# Side-chain recognition between a minibinder and a bacterial aminotransferase domain

The target was a bacterial aminotransferase class I/class II large domain-containing protein.

Target sequence: MEISEVPYIRWAKSEGQLGRHLLTMSAVPPVDWDDIGLDPADLELFEFTPYGPTEVMADIEELWGIDPDGILLASSASHAHFCFGAALARPGETVVHEIPGYLPVVDALSVVGVKTVPFERHFEQRYRIDLEALARTLDEHQPALLLLTNLHNPSGVRLSQEEEQGIAALAEDHRCHVLVDEMYRPFLDPDPGPLSLRHPSIVSIGGLNKVHGVSQVRFGWGLATPQLVDRARRVLDSTTLHNSCLTDQVARAAMKRWQPLRARGLRFASDGWEIMRDWLQDQAIEVVDPAGGLVCFPRVPAHLGTDGDGLHRLCIEQGVNLTPGRFFGACDHVRIGFGLAPQQLLPALEALGRVISSG

Starting binder sequence: GKKYEFDFTRLPDVQKEHNFPKSFFKLFSDFLEDFSQEEEEYSLDEVAIKFVEYIEKNKEKYKVPGLDDAKYEDGRLTLEVDPEPN

Modelled complex:
């Protein structure tokens, strides 16, 4: 069995770390122990919870009304996504995924031996999902899985209510499971809740990475029916056996602080987008406005005569790093993270502006 | 100096559009450089307030023509400055 590289993740761990101004970041700045109300001296090296802390499941139930038996607690959103993907797709079956999109989760399923088929979301249609075209794609390919993000990674657009209803109808009509990565959804205010509540074939993936400042703790979940969770737990049993008890303890404390941590994250998103929006307008850069979150996905200005990789090279020469769009399947774009503190974001954009204006 | 009022996030464009003195560009650039190293979490409003304080403490050092009456209220920066002639 050959295991393929995950190109974006390899890049993010190396070249993605270069430079003085990191517009590659896609999570809010990290919190400290006081922010989550946990004294590290209270951590215990032994605590056995077969499928994670039931207090976290209860907190999720209180937040969104999810049956605790319909909750998979995992060692990150990526782990939760893989547990469901590997449980719900068999070798030789097809997975349909959006493009532009977060390709690492597609790449990770290569170990299952699935076939992948892209479904395009178009810049010119503001990344709206063409439900009729999607229906034709599902009919043609008969996939086991449809992979989506909400908010859309990398553009930050949200699913409309019509799109949510349409996706649920398509899952029903085509007998297809849908995995929706909703790591950015809690940036929406009000929070519309997980898409899994719309249909039993839909799995909502979430975690503490993007909004809450605990990205390195590696705690995530999948929200689904109890039957689908039981299937995903078979993969969890085969991979990590159970989560780290230290991760579970930190997650338990952080979940008790859900609302204040989210409020902090919303401030970074709001301040950051205000700065970023005005800068993009001043530079006359084409972008579909994100509905929330910490990233946007502008088109590389035509006057530069290059693509996202070319812009990236020019930026690195000036100490600015941003993410080439090829990692999301759109080479004429770049993804820019604006969730930095304003005193860090403003000078980063000044430097980026010098690169772009040199054309 | 001539009076200007604008959203703080528009300052980079406003200073170009209205031909602000080069000494003002230097003052703002130095402010950003000094504050880019702060690890403390500042909101956008707090950064704008710090910029007004920086102007008050440093306007004599940079000798920005006509710079006076800098204030930040309700998301908007108000200041006086003498633009350069074209």
């Amino acid at each position: 069995m050959e295991i393929s590289e995950v190109p974006y993740i390899r890049w993010a761990k190396s070249e993605g770390q270069l430079g003085r101004h990191l517009l590659t970041m896609s999570a809010v700045p990290p919190v400290d122990w006081d922010d989550i109300g946990l004294d590290p001296a209270d951590l215990e090296l032994f605590e056995f919870t077969p499928y994670g802390p039931t207090e976290v499941m209860a907190d999720i139930e209180e937040l969104w009304g999810i049956d605790p038996d319909g909750i998979l607690l995992a060692s990150s959103a990526s782990h939760a996504h893989f547990c469901f993907g590997a449980a719900l797709a068999r070798p030789g079956e097809t997975v349909v995924h959006e493009i532009p999109g977060y390709l690492p989760v597609v790449d990770a399923l290569s170990v299952v031996g699935v076939k992948t088929v892209p479904f395009e979301r178009h810049f010119e249609q503001r990344y709206r999902i063409d439900l009729e075209a999607l229906a034709r794609t599902l009919d043609e390919h008969q996939p086991a899985l449809l992979l989506l993000t909400n908010l859309h990674n990398p553009s930050g657009v949200r699913l409309s209510q019509e799109e949510e209803q349409g996706i649920a109808a398509l899952a029903e009509d085509h007998r297809c499971h849908v995995l929706v990565d909703e790591m950015y959804r809690p940036f929406l205010d009000p929070d519309p809740g997980p898409l899994s509540l719309r249909h039993p074939s839909i799995v909502s993936i979430g975690g503490l990475n993007k909004v809450h400042g605990v990205s390195q703790v590696r705690f995530g979940w999948g929200l689904a029916t109890p039957q689908l969770v039981d299937r995903a737990r078979r993969v969890l049993d085969s991979t990590t056996l159970h989560n780290s008890c230290l991760t579970d303890q930190v997650a338990r404390a952080a979940m008790k602080r859900w609302q204040p941590l989210r409020a902090r994250g919303l401030r970074f998103a709001s301040d950051g987008w205000e700065i970023m929006r005005d800068w993009l307008q001043d530079q006359a850069i084409e972008v579909v406005d994100p509905a929330g979150g910490l990233v946007c996905f502008p088109r590389v200005p035509a006057h530069l005569g290059t693509d996202g990789d070319g812009l990236h090279r020019l930026c690195i020469e000036q100490g600015v790093n941003l993410t080439p769009g090829r990692f999301f399947g759109a080479c004429d774009h770049v993804r820019i993270g604006f969730g930095l503190a304003p005193q860090q974001l403003l000078p980063a954009l000044e430097a980026l502006g010098r690169v772009i204006s040199s054309g | 100096g001539k009076k200007y009022e604008f959203d703080f996030t528009r300052l980079p464009d406003v200073q170009k559009e209205h031909n602000f003195p080069k000494s003002f560009f230097k003052l703002f650039s130095d402010f950003l450089e000094d504050f880019s190293q702060e690890e403390e979490e500042y909101s956008l409003d707090e950064v704008a307030i710090k910029f007004v304080e920086y102007i008050e403490k440093n306007k004599e050092k940079y000798k920005v023509p006509g710079l006076d009456d800098a204030k930040y209220e309700d998301g908007r920066l108000t200041l006086e400055v003498d633009p350069e002639p074209n």

Every structure and every shift in binding described here was predicted by computation, not measured.

## 1. L32K

The first mutant placed lysine at binder position 32, in helix 2, where leucine had rested against the target's L346 and P347. The predicted affinity conferred by L32K fell far below that of the starting design, which remained the reference. No reliable bound arrangement emerged, probably because a charged group was costly to bury against these nonpolar residues.

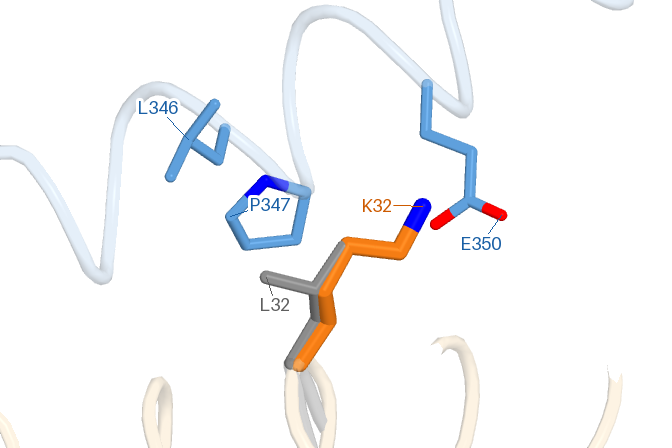
L32K, overlaid on the earlier design's pose near target L346, P347 and E350, with the old side chain gray, the new one orange and target residues blue. The close-ups each come from a single predicted structure, whose polar contacts are dashed; some don't hold up in repeat predictions, and the text doesn't count them.

## 2. R10W

In binder helix 1, R10 lay against the target's D278 and was changed to tryptophan. The predicted effect was much weaker binding, and the reference stood. The mutant could not be placed on the target with confidence. A bulky, neutral ring presumably suited this acidic surface less well than a flexible cation.

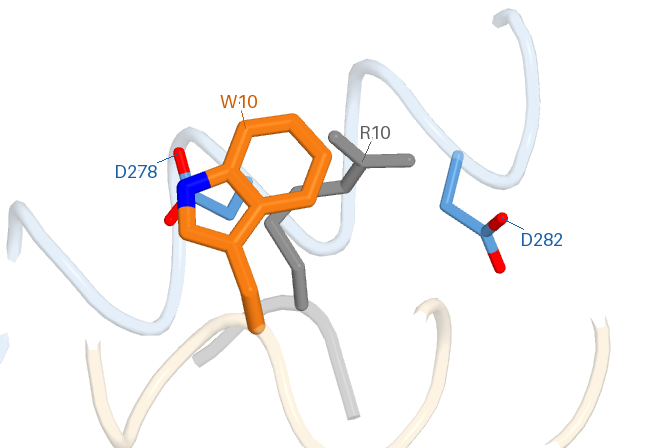
R10W beside target D278 and D282.

## 3. D13K

Lysine replaced D13, a helix 1 residue that touched the target's similarly charged D282. D13K was expected to strengthen binding, and this mutant became the reference. K13 kept the contact and formed a salt bridge with D282, so the gain plausibly came from exchanging repulsion for attraction.

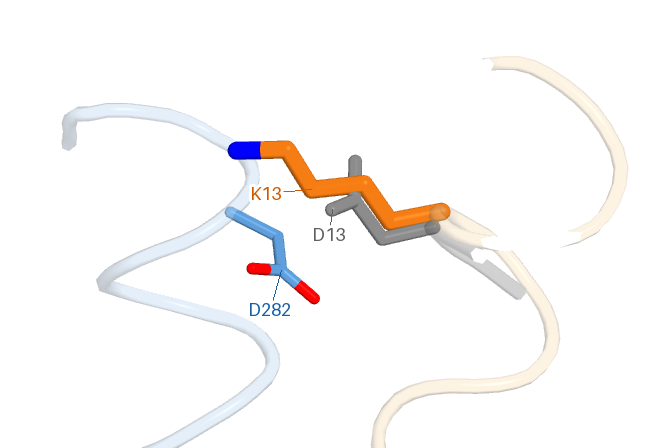
D13K beside target D282.

## 4. Y42F

Binder Y42, in the loop between helices 2 and 3, leaned on the target's Q343. Y42F removed its hydroxyl. The computed affinity roughly equaled that of the reference, and the change was not kept. F42 only grazed target P342 and Q343, while binder R10 gained a hydrogen bond to the backbone of target D278. The hydroxyl seemed to contribute little overall.

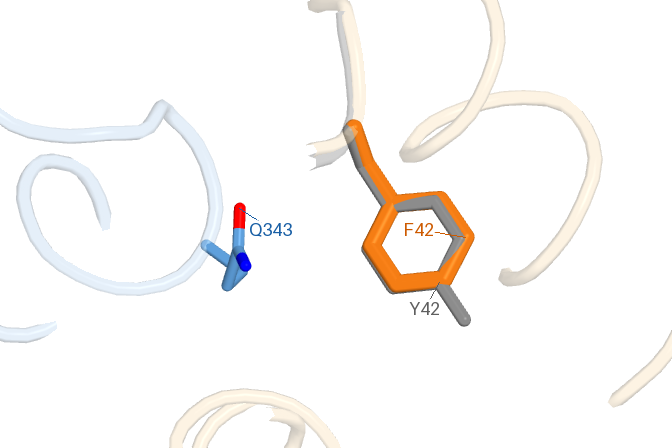
Y42F beside target Q343.

## 5. F8E

Glutamate took the place of F8, whose ring reached from binder helix 1 to the target's L346. The predicted effect was that binding became far weaker, so F8 stayed. No dependable complex was obtained. A carboxylate was probably a poor partner for leucine, and losing the ring may also have unsettled the binder's fold.

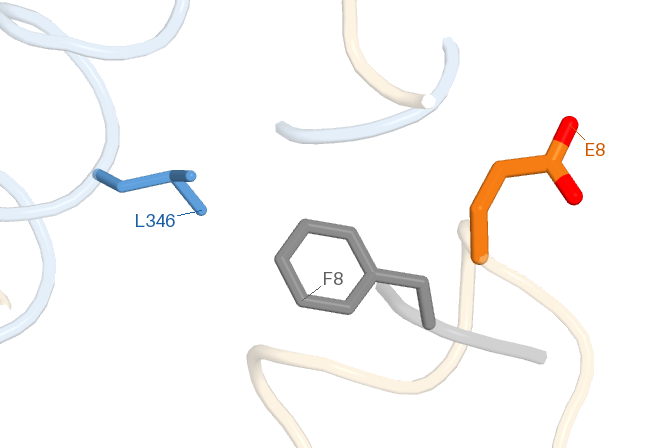
F8E beside target L346.

## 6. S36H

S36, in binder helix 2, made only glancing contact with the target's R20, Q343, Q344 and P347, and was changed to histidine. S36H was predicted to weaken binding, and it was set aside. H36 hydrogen-bonded to target R20 and pressed against H21, Q344 and P347. These fuller contacts did not explain the loss, although accommodating a ring there may have carried a cost.

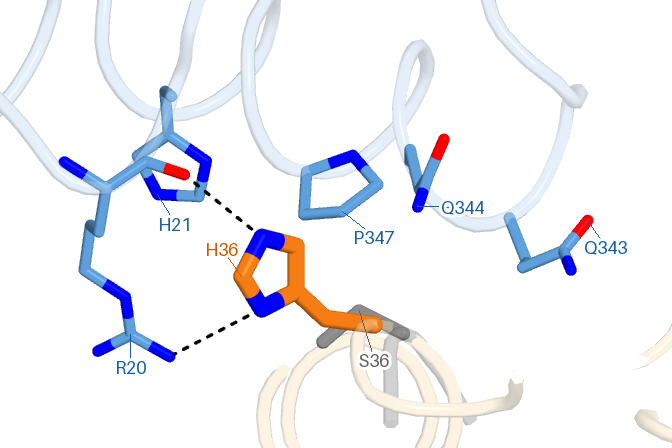
S36H among target R20, H21, Q343, Q344 and P347.

## 7. E33F and L44I

This mutant combined E33F in helix 2 with L44I in helix 3. E33 had formed a salt bridge with the target's R20, while L44 had nestled among target D271, E274, I275 and P342, with a backbone hydrogen bond to D271. The modelled affinity of the pair trailed far behind that of the reference, and neither change was kept.

F33 still touched R20, but without the salt bridge. I44 retained its neighbors but lost the hydrogen bond, and binder V47 lost its hold on target P342. Either the missing charge or the branching of isoleucine close to the backbone could have been responsible.

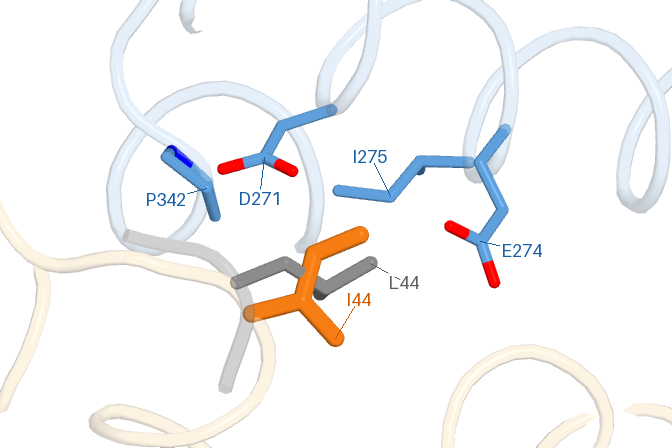
L44I among target D271, E274, I275 and P342.

## 8. Y42R

The binder's loop residue Y42, still resting on target Q343, was changed to arginine. The computed effect was weaker binding, leaving the reference in place. R42 merely brushed target P342 and Q343. Binder S36 gained a backbone hydrogen bond to target Q344, but binder F8 lost contact with target L346. Since phenylalanine had also loosened the Q343 contact without penalty, the added charge or the lost hydrophobic bulk seemed the likelier cause.

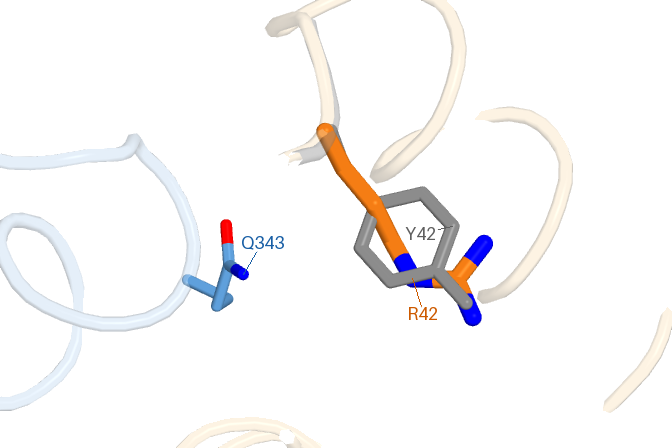
Y42R beside target Q343.

## 9. F35V

The smaller valine replaced F35, which sat in binder helix 2 against the target's Q343. The prediction was that F35V strengthened binding, and it joined D13K in the reference. V35 still met Q343, and new backbone hydrogen bonds linked binder S36 to target Q344 and binder Y42 to target Q343. Reducing the bulk may have let the helix and loop settle more closely on the target.

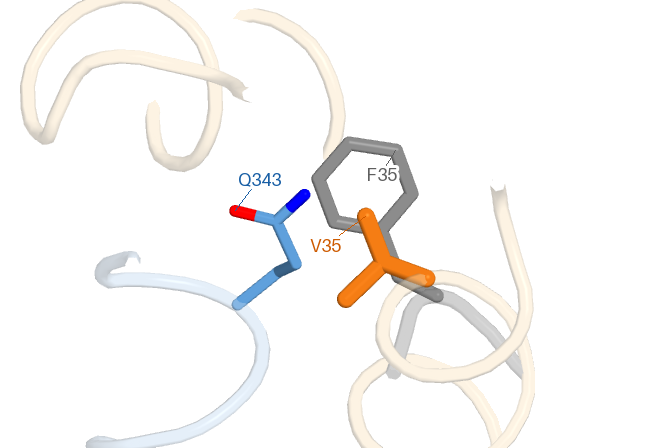
F35V beside target Q343.

## 10. T9S

T9, in binder helix 1, contacted the target's E274, I275 and D278 and hydrogen-bonded to D278. T9S removed its methyl group. The resulting affinity was predicted to lie far below that of the reference, so threonine was retained.

S9 preserved the hydrogen bond but no longer fitted closely against D278. Elsewhere, binder F8 parted from target L346, binder L32 parted from target E350, and binder R10 lost a salt bridge it had by then formed with D278. The methyl group apparently helped to seat the whole helix.

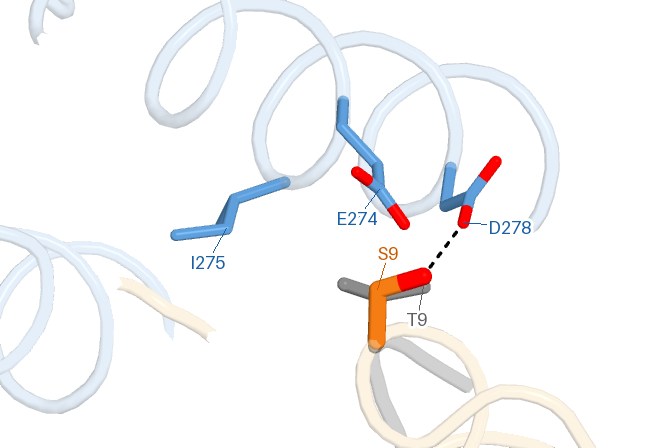
T9S among target E274, I275 and D278.

## 11. L32I and V47Y

L32I in helix 2 was paired with V47Y in helix 3. L32 had covered the target's L346, P347 and E350, and V47 its P342 and Q343. The expected effect was much weaker binding, and both changes were dropped.

I32 held only P347, whereas Y47 kept the valine's partners and also reached L346. The binder further lost the contacts of F8 with target L346 and of Y42 with target Q343, along with the salt bridge from E33 to target R20. Tyrosine may have wedged the surfaces apart, or isoleucine may have fitted poorly, but their effects could not be separated.

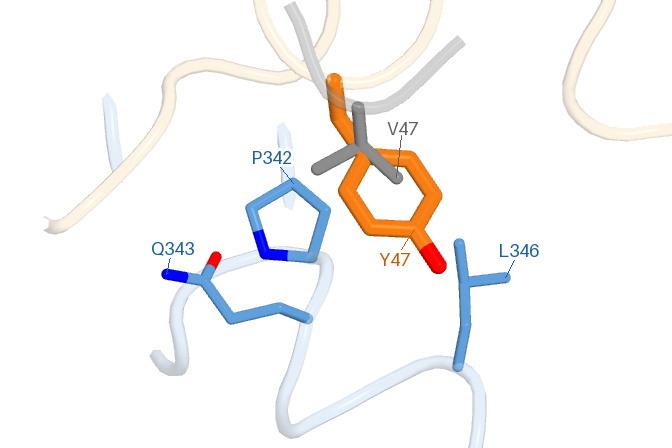
V47Y among target P342, Q343 and L346.

## 12. V47Q

Binder V47, lying against the target's P342 and Q343, was next changed on its own to glutamine. V47Q was computed to weaken binding greatly, and the reference was unchanged. No convincing binding geometry was found. A longer, polar side chain probably fitted badly where a compact hydrocarbon had met the proline ring.

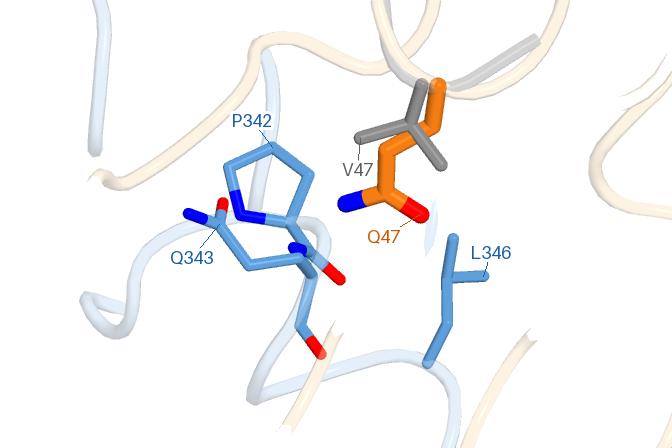
V47Q, overlaid on the earlier design's pose near target P342, Q343 and L346.

## 13. F28Y

F28Y added a hydroxyl to a ring in binder helix 2 that only skimmed the target's E350. The predicted affinity exceeded that of the reference, and the change was carried forward with D13K and F35V. Y28 made just faint contact with target L346 and E350, which left the gain largely unexplained. A polar tip may have been more comfortable near the carboxylate.

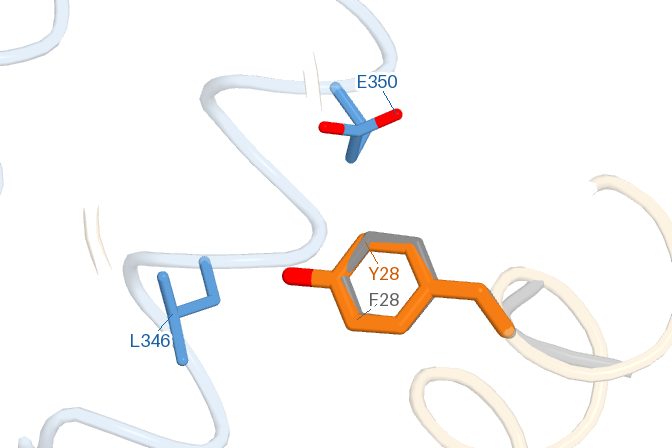
F28Y beside target L346 and E350.

## 14. Y28E

The newly installed Y28, at the fringe of target L346 and E350, was changed to glutamate. The modelled effect was that binding became far weaker, and tyrosine stayed. E28 brought a negative charge close to E350, so repulsion, perhaps compounded by loss of the ring, was the probable cause.

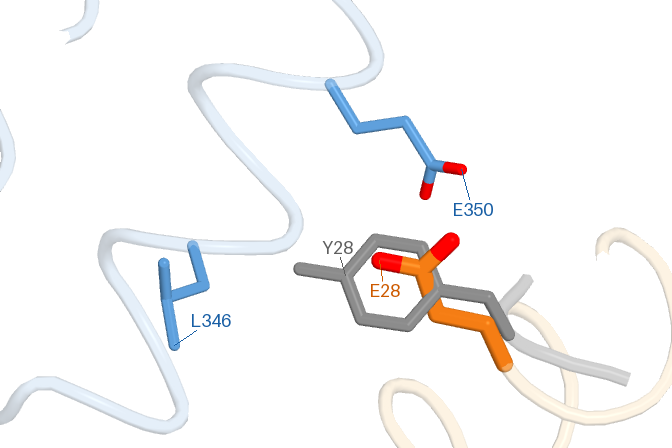
Y28E beside target L346 and E350.

## 15. V47T

Threonine replaced V47 in binder helix 3, putting a side chain of similar shape where valine had met the target's P342 and Q343. V47T was expected to weaken binding, so valine remained. T47 touched target P342, Q343 and L346 only lightly. With size nearly constant, the result suggested that nonpolar character mattered here, in agreement with V47Q.

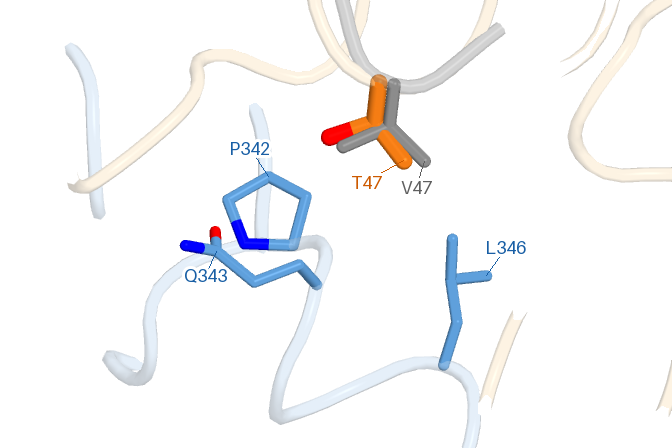
V47T among target P342, Q343 and L346.

## 16. E41F and Y42I

E41F and Y42I altered adjacent residues of the binder's loop. E41 had formed a salt bridge with target R264 and touched F268, while Y42 had lain against target Q343 and shared a backbone hydrogen bond with it. The computed affinity of the pair surpassed that of the reference, and both changes were kept.

F41 gave up the salt bridge and spread across the target's R267, F268, A341 and P342. I42 preserved the tyrosine's interactions, and binder E38 gained backbone hydrogen bonds to target Q343 and Q344. Broader nonpolar contact and a better-seated loop may both have helped, though neither change was tested alone.

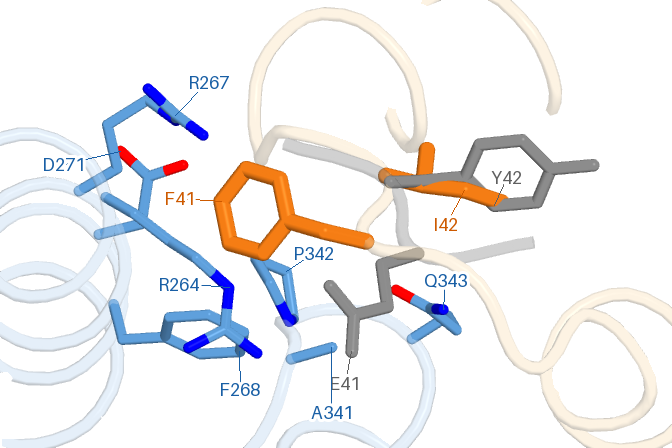
E41F and Y42I among target R264, R267, F268, D271, A341, P342 and Q343.

## What the target asked of a binder

The best design overall carried D13K, F28Y, F35V, E41F and Y42I. It was predicted to bind far better than the starting design, through a confidently modelled interface.

Final binder sequence: GKKYEFDFTRLPKVQKEHNFPKSFFKLYSDFLEDVSQEEEFISLDEVAIKFVEYIEKNKEKYKVPGLDDAKYEDGRLTLEVDPEPN

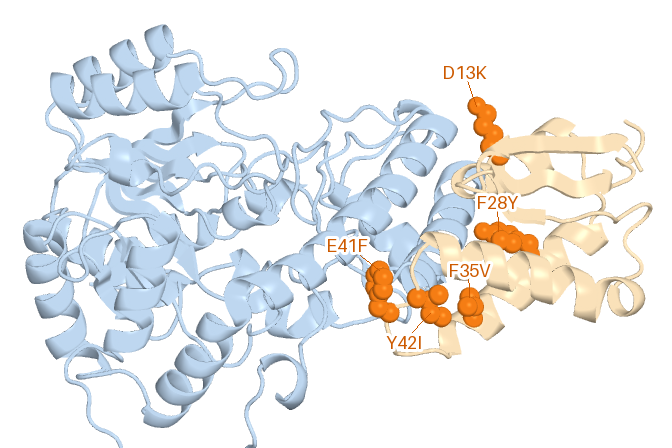
The whole final complex, with the target pale blue, the binder pale orange and side chains that differ from the start as orange spheres.

Along the target's acidic helix, the predictions favored threonine at binder position 9 and positive charges at 10 and 13. In the final model, R10 formed salt bridges with target D278 and D282, while K13 simply lay against D282. Near target L346, P347 and E350, the predictions favored leucine at 32 and tyrosine at 28. Phenylalanine was preferred to glutamate at 8, although it was not among the final contacts.

Around target F268 and the stretch from A341 to Q344, the preferred binder had a small serine at 36, valines at 35 and 47, and the hydrophobic pair F41 and I42, with backbone hydrogen bonds securing the loop. Binder L44, against target D271 and I275, and binder E33, paired with target R20, seemed best retained, though they were only changed together.

The predictions disfavored acidic side chains facing target D282 or E350, charges replacing the binder's F8, L32 or Y42, polar groups at 47, and the bulky rings tried at 10 and 36.